# A minibinder for a Prevotellaceae leucine-rich repeat protein

The target is a leucine-rich repeat domain-containing protein from Prevotellaceae.

Target sequence: SAFSGCSGLTSLTLPSSVTSIGESAFSGCSGLTSLTLPSSVSSIGESAFSGCSGLSSIYVNWESPLSIDASTFEDANTGKCILYVPKGTYDDYWISNWGIFENIVEYDPTGIDHITTSGEAKEISRYAADGQRLEVPAKGLNIVKYSDGCVKKVVVQ

Starting binder: QPPKRPISEREIRKEAKDWMESVIEEYGIKSDKELDKVLDEFRKEFFIKYLKENYVMPGIEKIAEEAFDMIRNIFLKKLKKRQ

The two are predicted to dock like this:
């Protein structure tokens, strides 16, 4: 388990090169509040996120729910955490082991831009790749933080 | 006798969900302990038999058992959160 017991980790967005998450890989990461799982992940091990008791949101992007063990999110705040699933997939996620999440909400997977343009989340800070605060968009990689807690990496041309 | 219809694993899970919702509503079930008592081994065997008698699918017995257990666990967790 590479990150077991990591209490300082608050947000996790895995790169698209990741295809598997091992058994207990993030077990006990109680500081983790936000999780985004890329569709490139094709397996998640037993207890991978067990004890992630601070989870408040999870974004998944599989049109057919990835099969997980019932233990994967054991003790992971499934009564309050919001599981965001692709539009049209609610029933499929409900009738899978993801159905243990009390709050399943559909979203448009391309809708990160739609959410931003709809005005629900507003930009609050922006940084260059070296961490310097930017007052306006600058050419190259910009790291943008929004009022809902989301962080996006945007390449400005 | 009419031939049995094919069924998918997704459809089996949907059948389990619909049936357990009916049971919860009909018996006025409010807690995970009440549901666990009602959804005993006899009712699991009945669900499996119902599917076997009406549908065709390779390995239907094992898939139906897994679906029953999965959907029951989902409902148990949801009812426990309401306490």
């Amino acid at each position: 388990s590479a990150f077991s017991g990591c209490s300082g980790l608050t947000s996790l967005t895995l790169p698209s090169s990741v295809t598997s998450i091992g058994e207990s890989a993030f077990s006990g990461c109680s500081g983790l509040t936000s999780l985004t799982l890329p569709s490139s992940v094709s397996s998640i091990g037993e207890s991978a996120f067990s004890g992630c008791s601070g989870l408040s949101s999870i974004y998944v992007n599989w049109e057919s729910p990835l099969s997980i063990d019932a233990s994967t999110f054991e003790d992971a705040n499934t009564g309050k955490c919001i599981l965001y699933v692709p539009k049209g997939t609610y029933d499929d996620y409900w009738i899978s082991n993801w159905g243990i999440f009390e709050n399943i909400v559909e979203y448009d997977p391309t809708g990160i831009d739609h959410i931003t343009t709809s005005g629900e989340a507003k930009e609050i800070s922006r940084y260059a790749a070296d961490g310097q605060r930017l007052e306006v968009p600058a050419k190259g990689l910009n790291i943008v933080k929004y009022s809902d807690g989301c962080v996006k990496k945007v390449v400005v041309q | 006798q009419p031939p049995k219809r094919p069924i998918s694993e997704r459809e089996i899970r949907k059948e389990a969900k619909d049936w357990m919702e009916s049971v919860i509503e009909e018996y006025g079930i409010k807690s995970d302990k009440e549901l666990d008592k009602v959804l005993d081994e006899f009712r699991k065997e009945f669900f499996i038999k119902y599917l076997k008698e009406n549908y065709v699918m390779p390995g239907i017995e094992k898939i139906a058992e897994e679906a029953f257990d999965m959907i029951r666990n989902i409902f148990l967790k949801k009812l426990k959160k309401r306490q």

All structures and binding outcomes here come from computed models of the complex, not from measurements.

## Around target Ile95 and Ile100

Step 1. In the starting design, binder Arg13 rests against target Ile95 and hydrogen bonds to its backbone, while binder Lys14 only grazes it. Could Arg13Phe/Lys14Gln boost affinity for the target?

Result: No, predicted binding falls sharply, and the starting design remains the current lead. The variant cannot be placed reliably on the target. A phenylalanine side chain cannot donate arginine's hydrogen bond, a plausible cause, though either edit could be responsible.

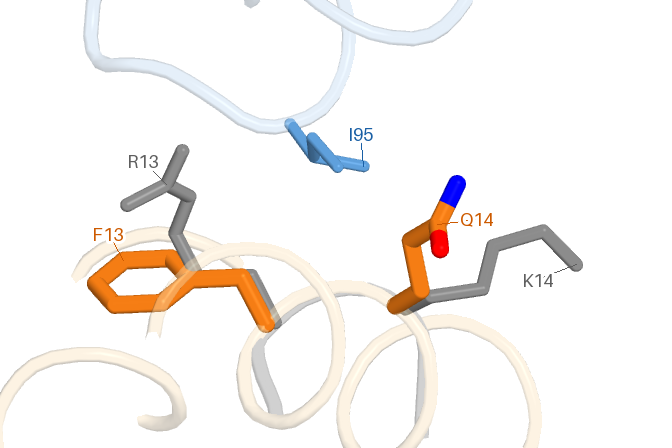
Arg13Phe/Lys14Gln is laid onto the earlier pose near target Ile95, with old side chains gray, new ones orange and the target blue. Here and below, any dashes link polar atoms that lie close in one sampled model; a bond that most other predictions lack is treated as absent in the text.

Step 2. Binder Asn73, in helix 4, brushes target Ala70 and Ile100. Does Asn73Asp improve complementarity at the interface?

Result: No, modelled binding worsens, and the edit is dropped. No dependable arrangement of the complex emerges. Aspartate is close to asparagine in size, so the likely cost is a negative charge beside nonpolar side chains.

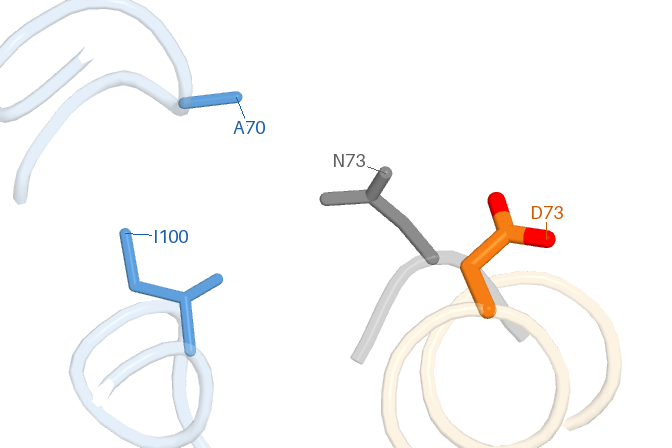
Asn73Asp is shown with target Ala70 and Ile100.

Step 3. Binder Lys14, in helix 1, just reaches target Ile95, and binder Lys81, in helix 4, lies against target Gly79. Does Lys14Leu/Lys81Asn make this binder stickier?

Result: Yes, it is predicted to be much stickier and becomes the current lead. Leu14 packs against target Ile95, while Asn81 keeps the Gly79 contact and hydrogen bonds to target Thr78. The binder shifts, bringing its Ile74 onto target Ile95, and its Arg10 stops packing against target Asp92. Both the hydrophobic contact and the hydrogen bond may help, but this step cannot separate them.

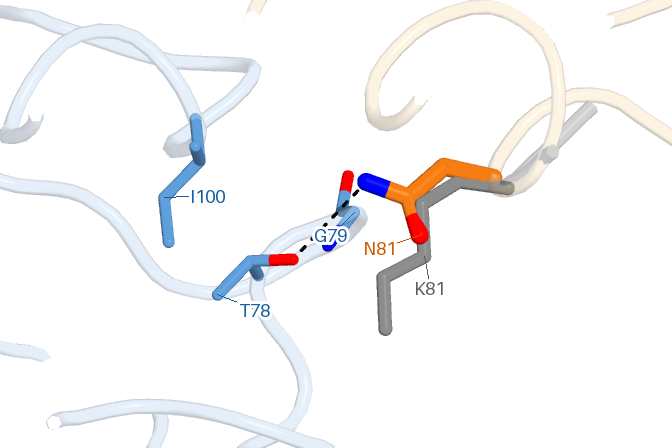
Lys81Asn is shown near target Thr78, Gly79 and Ile100, with the old binder laid onto the new pose.

## The end of helix 4 and the interface margins

Step 4. Binder Lys78 lies against target Trp94 and hydrogen bonds to the backbone of target Gly99 and Phe101. Binder Asn81 engages target Thr78 and Gly79. Does Lys78Met/Asn81Gly disrupt association with the target?

Result: Yes, predicted association is severely disrupted, so the current lead stands. The model finds no convincing placement. Neither new residue can supply the old side-chain hydrogen bonds, and either loss could matter.

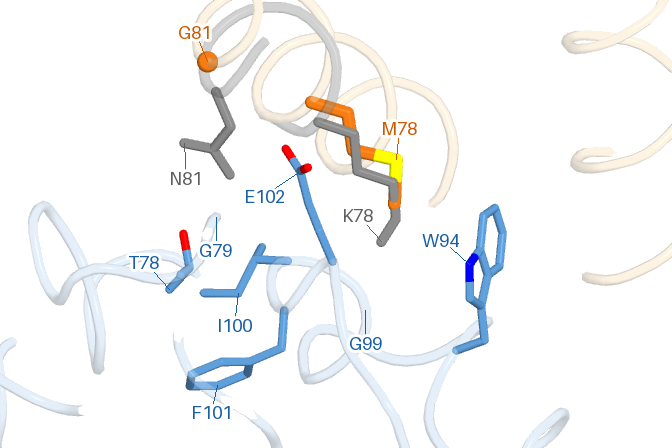
Lys78Met/Asn81Gly is shown among target residues including Thr78, Gly79, Trp94, Gly99 and Phe101.

Step 5. Binder Glu21, in helix 1, has no consistent contact with the target. If the budget covers only variants that improve binding, does Glu21Asn qualify?

Result: It doesn't; computed binding is about flat, and Glu21 stays. The pose shifts, but Asn21 also lacks a regular partner, which probably explains why removing the charge matters little.

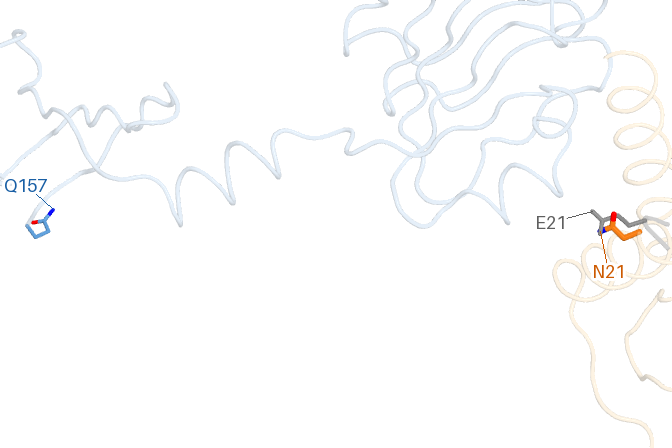
Glu21Asn is shown with target Gln157.

Step 6. Binder Lys77 leans on target Ile100. True or false: with Lys77Val, the binder no longer binds as well as the current lead.

Result: False; it is predicted to bind better and becomes the current lead. Val77 still meets target Ile100, in a shifted pose. A compact hydrophobic group may suit this nonpolar spot better than a long, flexible, charged one.

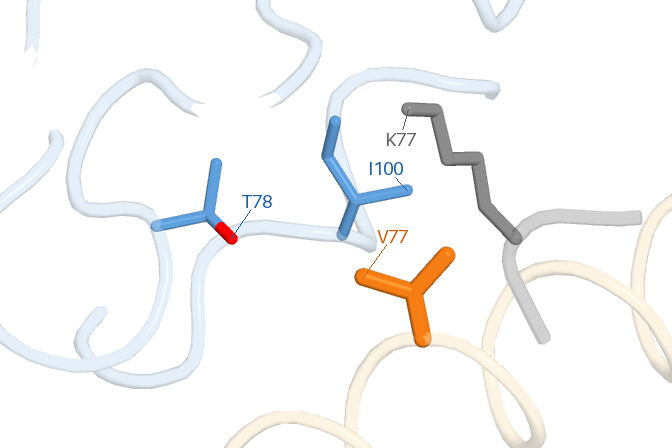
Lys77Val is shown beside target Thr78 and Ile100.

Step 7. Binder Asn81 hydrogen bonds to target Thr78 and touches target Gly79. Could Asn81Lys, which restores the starting residue, boost affinity?

Result: No, it is expected to reduce binding, so Asn81 is kept. Lysine holds the Gly79 contact but loses the hydrogen bond. This single edit shows that Asn81 contributes in its own right, probably through that bond.

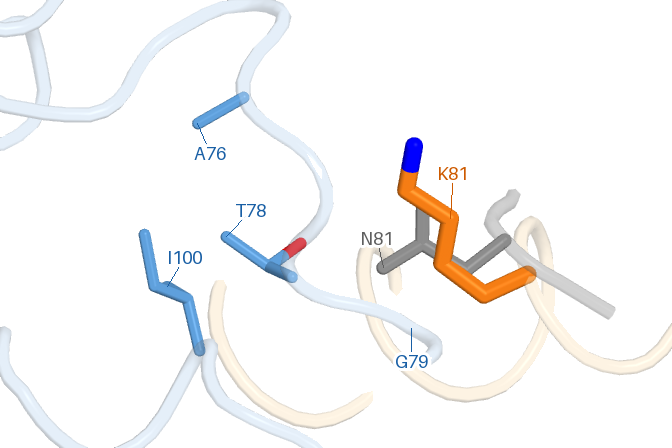
Asn81Lys is shown with target Ala76, Thr78, Gly79 and Ile100.

## The patch at target Trp94 and Ile95

Step 8. Binder Arg13 contacts target Ile95 and hydrogen bonds to its backbone, whereas binder Ser22 has no lasting target contact. Does Arg13Ile/Ser22Thr improve complementarity?

Result: No, predicted binding worsens greatly, and neither edit is kept. Ile13 touches Ile95 without the hydrogen bond. Binder Arg10 and Met70 gain contact with that target residue, while binder Ile71 loses it. Since Thr22 also stays out of steady contact, losing arginine is the likelier cause, although it is not tested alone.

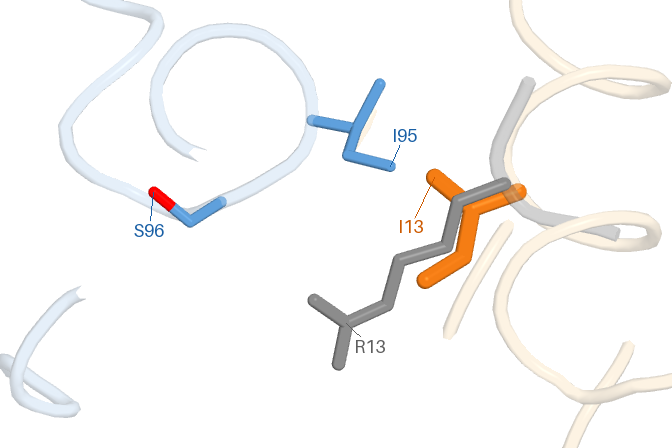
Arg13Ile is shown beside target Ile95 and Ser96.

Step 9. Binder Lys78 links target Trp94 with the backbone of target Gly99 and Phe101. Does Lys78Gly make the binder stickier?

Result: No, it is far less sticky in the prediction, and Lys78 stays. No trustworthy pose is found. Glycine removes the side chain's packing and hydrogen bonding together, and may also loosen helix 4.

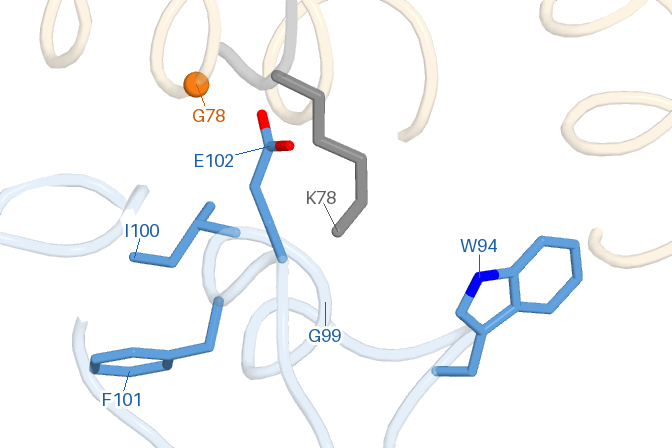
Lys78Gly is shown with target Trp94 and Gly99 through Glu102.

Step 10. Binder Ile71, in helix 4, nestles against target Ile95. Does Ile71Tyr disrupt association?

Result: Yes, modelled association is strongly disrupted, and the edit is discarded. Tyr71 keeps contact with Ile95 and hydrogen bonds to its backbone, but binder Arg13 loses its own bond there. At target Trp94, binder Leu14 gains packing and binder Lys17 gains a backbone hydrogen bond, while binder Ile74 and Phe75 lose contact. The larger ring seems to unsettle interactions worth more than those it creates.

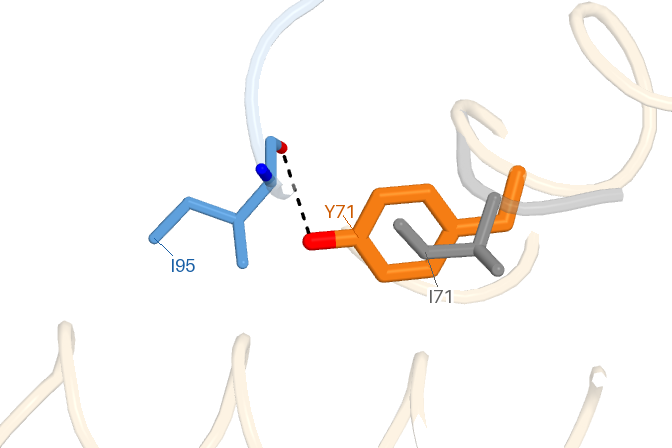
Ile71Tyr is shown against target Ile95.

Step 11. Binder Lys17 rests on target Trp94, and binder Met70 on target Ser96. On a budget reserved for improved binding, does Lys17Tyr/Met70Ile qualify?

Result: It doesn't; predicted binding is roughly level, and the current lead is retained. Tyr17 keeps the Trp94 contact, and Ile70 touches target Ser96 and Asn97. As the binder shifts, its Arg10 reaches target Ile95, its Asn73 reaches target Ala70, and its Leu14 trades Ile95 for Trp94. Binder Ile74 and Phe75 leave Trp94. These gains and losses may cancel, but the separate effect of each edit is unknown.

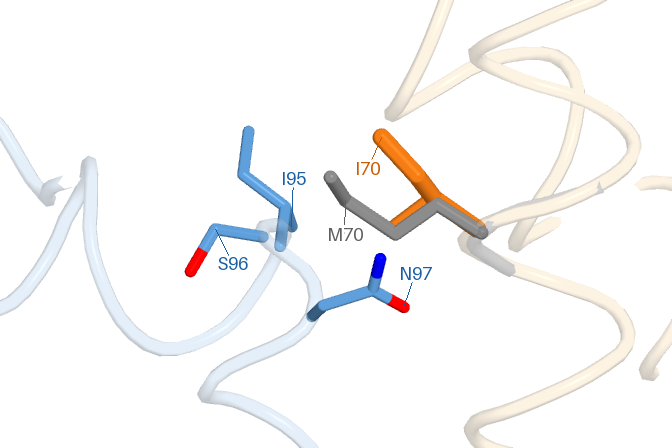
Met70Ile is shown near target Ile95, Ser96 and Asn97, with the old binder laid onto the new pose.

## Target Ile100 and nearby Trp94

Step 12. Binder Val77 sits against target Ile100. True or false: with Val77Leu, the binder no longer binds as well as the current lead.

Result: True, it is predicted to bind far less well, so Val77 remains. Leu77 still touches Ile100, but binder Asn81 loses its hydrogen bond to target Thr78. The longer side chain may disturb the local fit, suggesting that hydrophobicity alone is not enough.

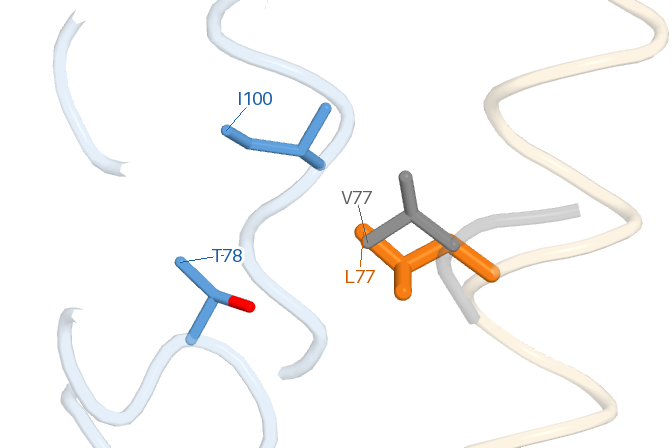
Val77Leu is shown beside target Thr78 and Ile100.

Step 13. Binder Lys17 reaches from helix 1 to target Trp94. Could Lys17Trp boost affinity?

Result: No, computed binding drops steeply, and Lys17 is kept. The binder's placement becomes uncertain, leaving no contacts to explain the loss. Tyrosine is tolerated here alongside Met70Ile, so the trouble may be tryptophan's greater bulk.

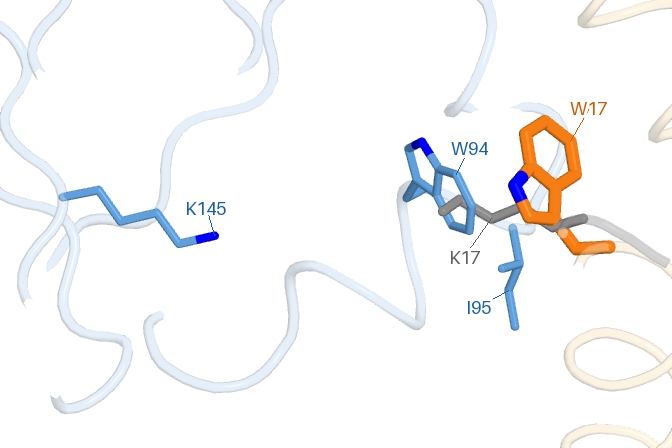
Lys17Trp is shown with target Trp94, Ile95 and Lys145.

Step 14. Binder Val77 contacts target Ile100, while binder Lys78 contacts target Trp94 and bonds to the target backbone at Gly99 and Phe101. Does Val77Ile/Lys78Ile improve complementarity?

Result: No, predicted binding is much worse, and both edits are dropped. Ile77 stays on Ile100 and binder Ile71 gains contact with Trp94, but Ile78 exchanges lysine's interactions for packing against target Glu102. The missing hydrogen bonds would fit steps 4 and 9, though extra bulk at position 77 may also hurt.

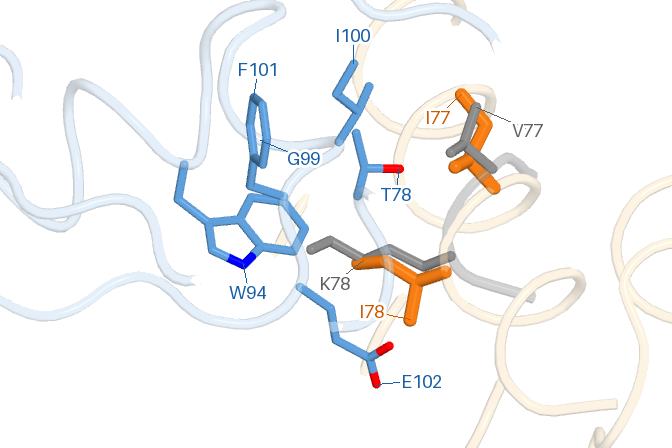
Val77Ile/Lys78Ile is shown with target Thr78, Trp94 and Gly99 through Glu102.

## Helix 1 and the loop before it

Step 15. Binder Leu14 touches target Asp91 and Ile95. Does Leu14Met make the binder stickier?

Result: Yes, it is modelled as stickier and becomes the current lead. Met14 keeps the Ile95 contact and no longer presses on Asp91. Its flexible, unbranched chain may fit the hydrophobic partner without crowding the charged one.

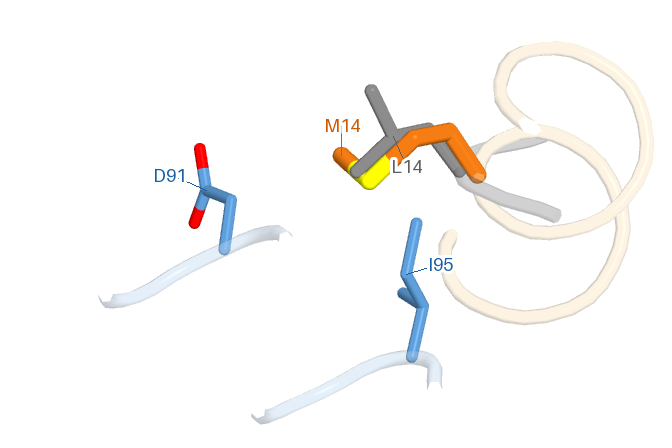
Leu14Met is shown with target Asp91 and Ile95.

Step 16. Binder Arg5 lies in a loop with no persistent target contact. Does Arg5Ile disrupt association?

Result: No, predicted association is essentially unaffected, and the current lead stands. Ile5 does not engage the target either, the likely reason that such different chemistry has so little effect.

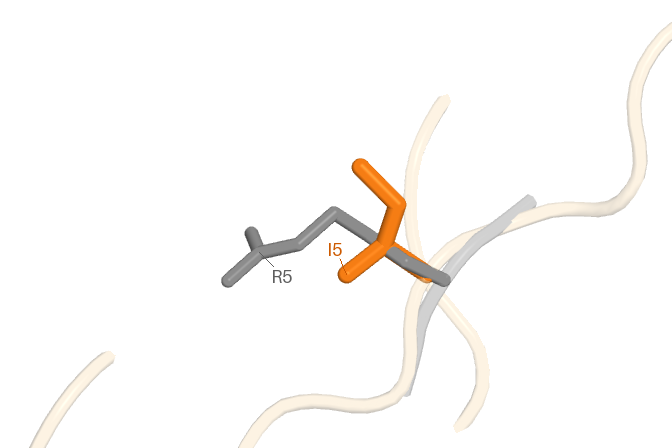
Arg5Ile is shown with no target residue close enough to draw.

## What this target wants from a binder

The best design overall comes from step 15. It carries Lys14Met/Lys77Val/Lys81Asn relative to the start and is predicted to bind far better, with a confidently modelled interface.

Final binder: QPPKRPISEREIRMEAKDWMESVIEEYGIKSDKELDKVLDEFRKEFFIKYLKENYVMPGIEKIAEEAFDMIRNIFLVKLKNRQ

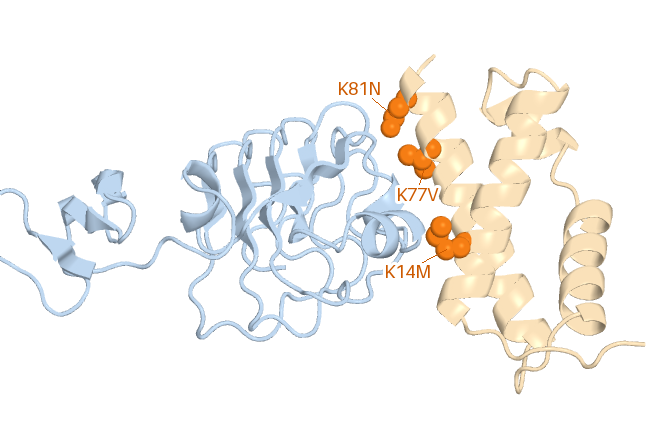
The final complex shows the target in pale blue, the binder in pale orange and side chains that differ from the start as orange spheres.

The predictions favor hydrophobic cover for target Trp94 and Ile95, supplied by binder Met14, Ile71, Ile74 and Phe75, with Lys17 packing alongside. At binder position 14, methionine is preferred to leucine. At position 77, facing target Ile100, compact valine is preferred to both lysine and leucine.

Around this patch, they favor side chains that can hydrogen bond: binder Arg13 to the target backbone at Ile95, Lys78 to the target backbone at Gly99 and Phe101, and Asn81 to target Thr78. Single edits support Lys78 and Asn81, while the case for Arg13 rests on paired edits. The final model also has salt bridges from binder Arg10 to target Asp92 and from binder Arg82 to target Glu102, neither tested directly.

The predictions argue against removing those hydrogen bonds, against tryptophan at binder position 17 or tyrosine at 71, and against aspartate at 73. The edits at positions 5 and 21, outside the contact surface, make little predicted difference.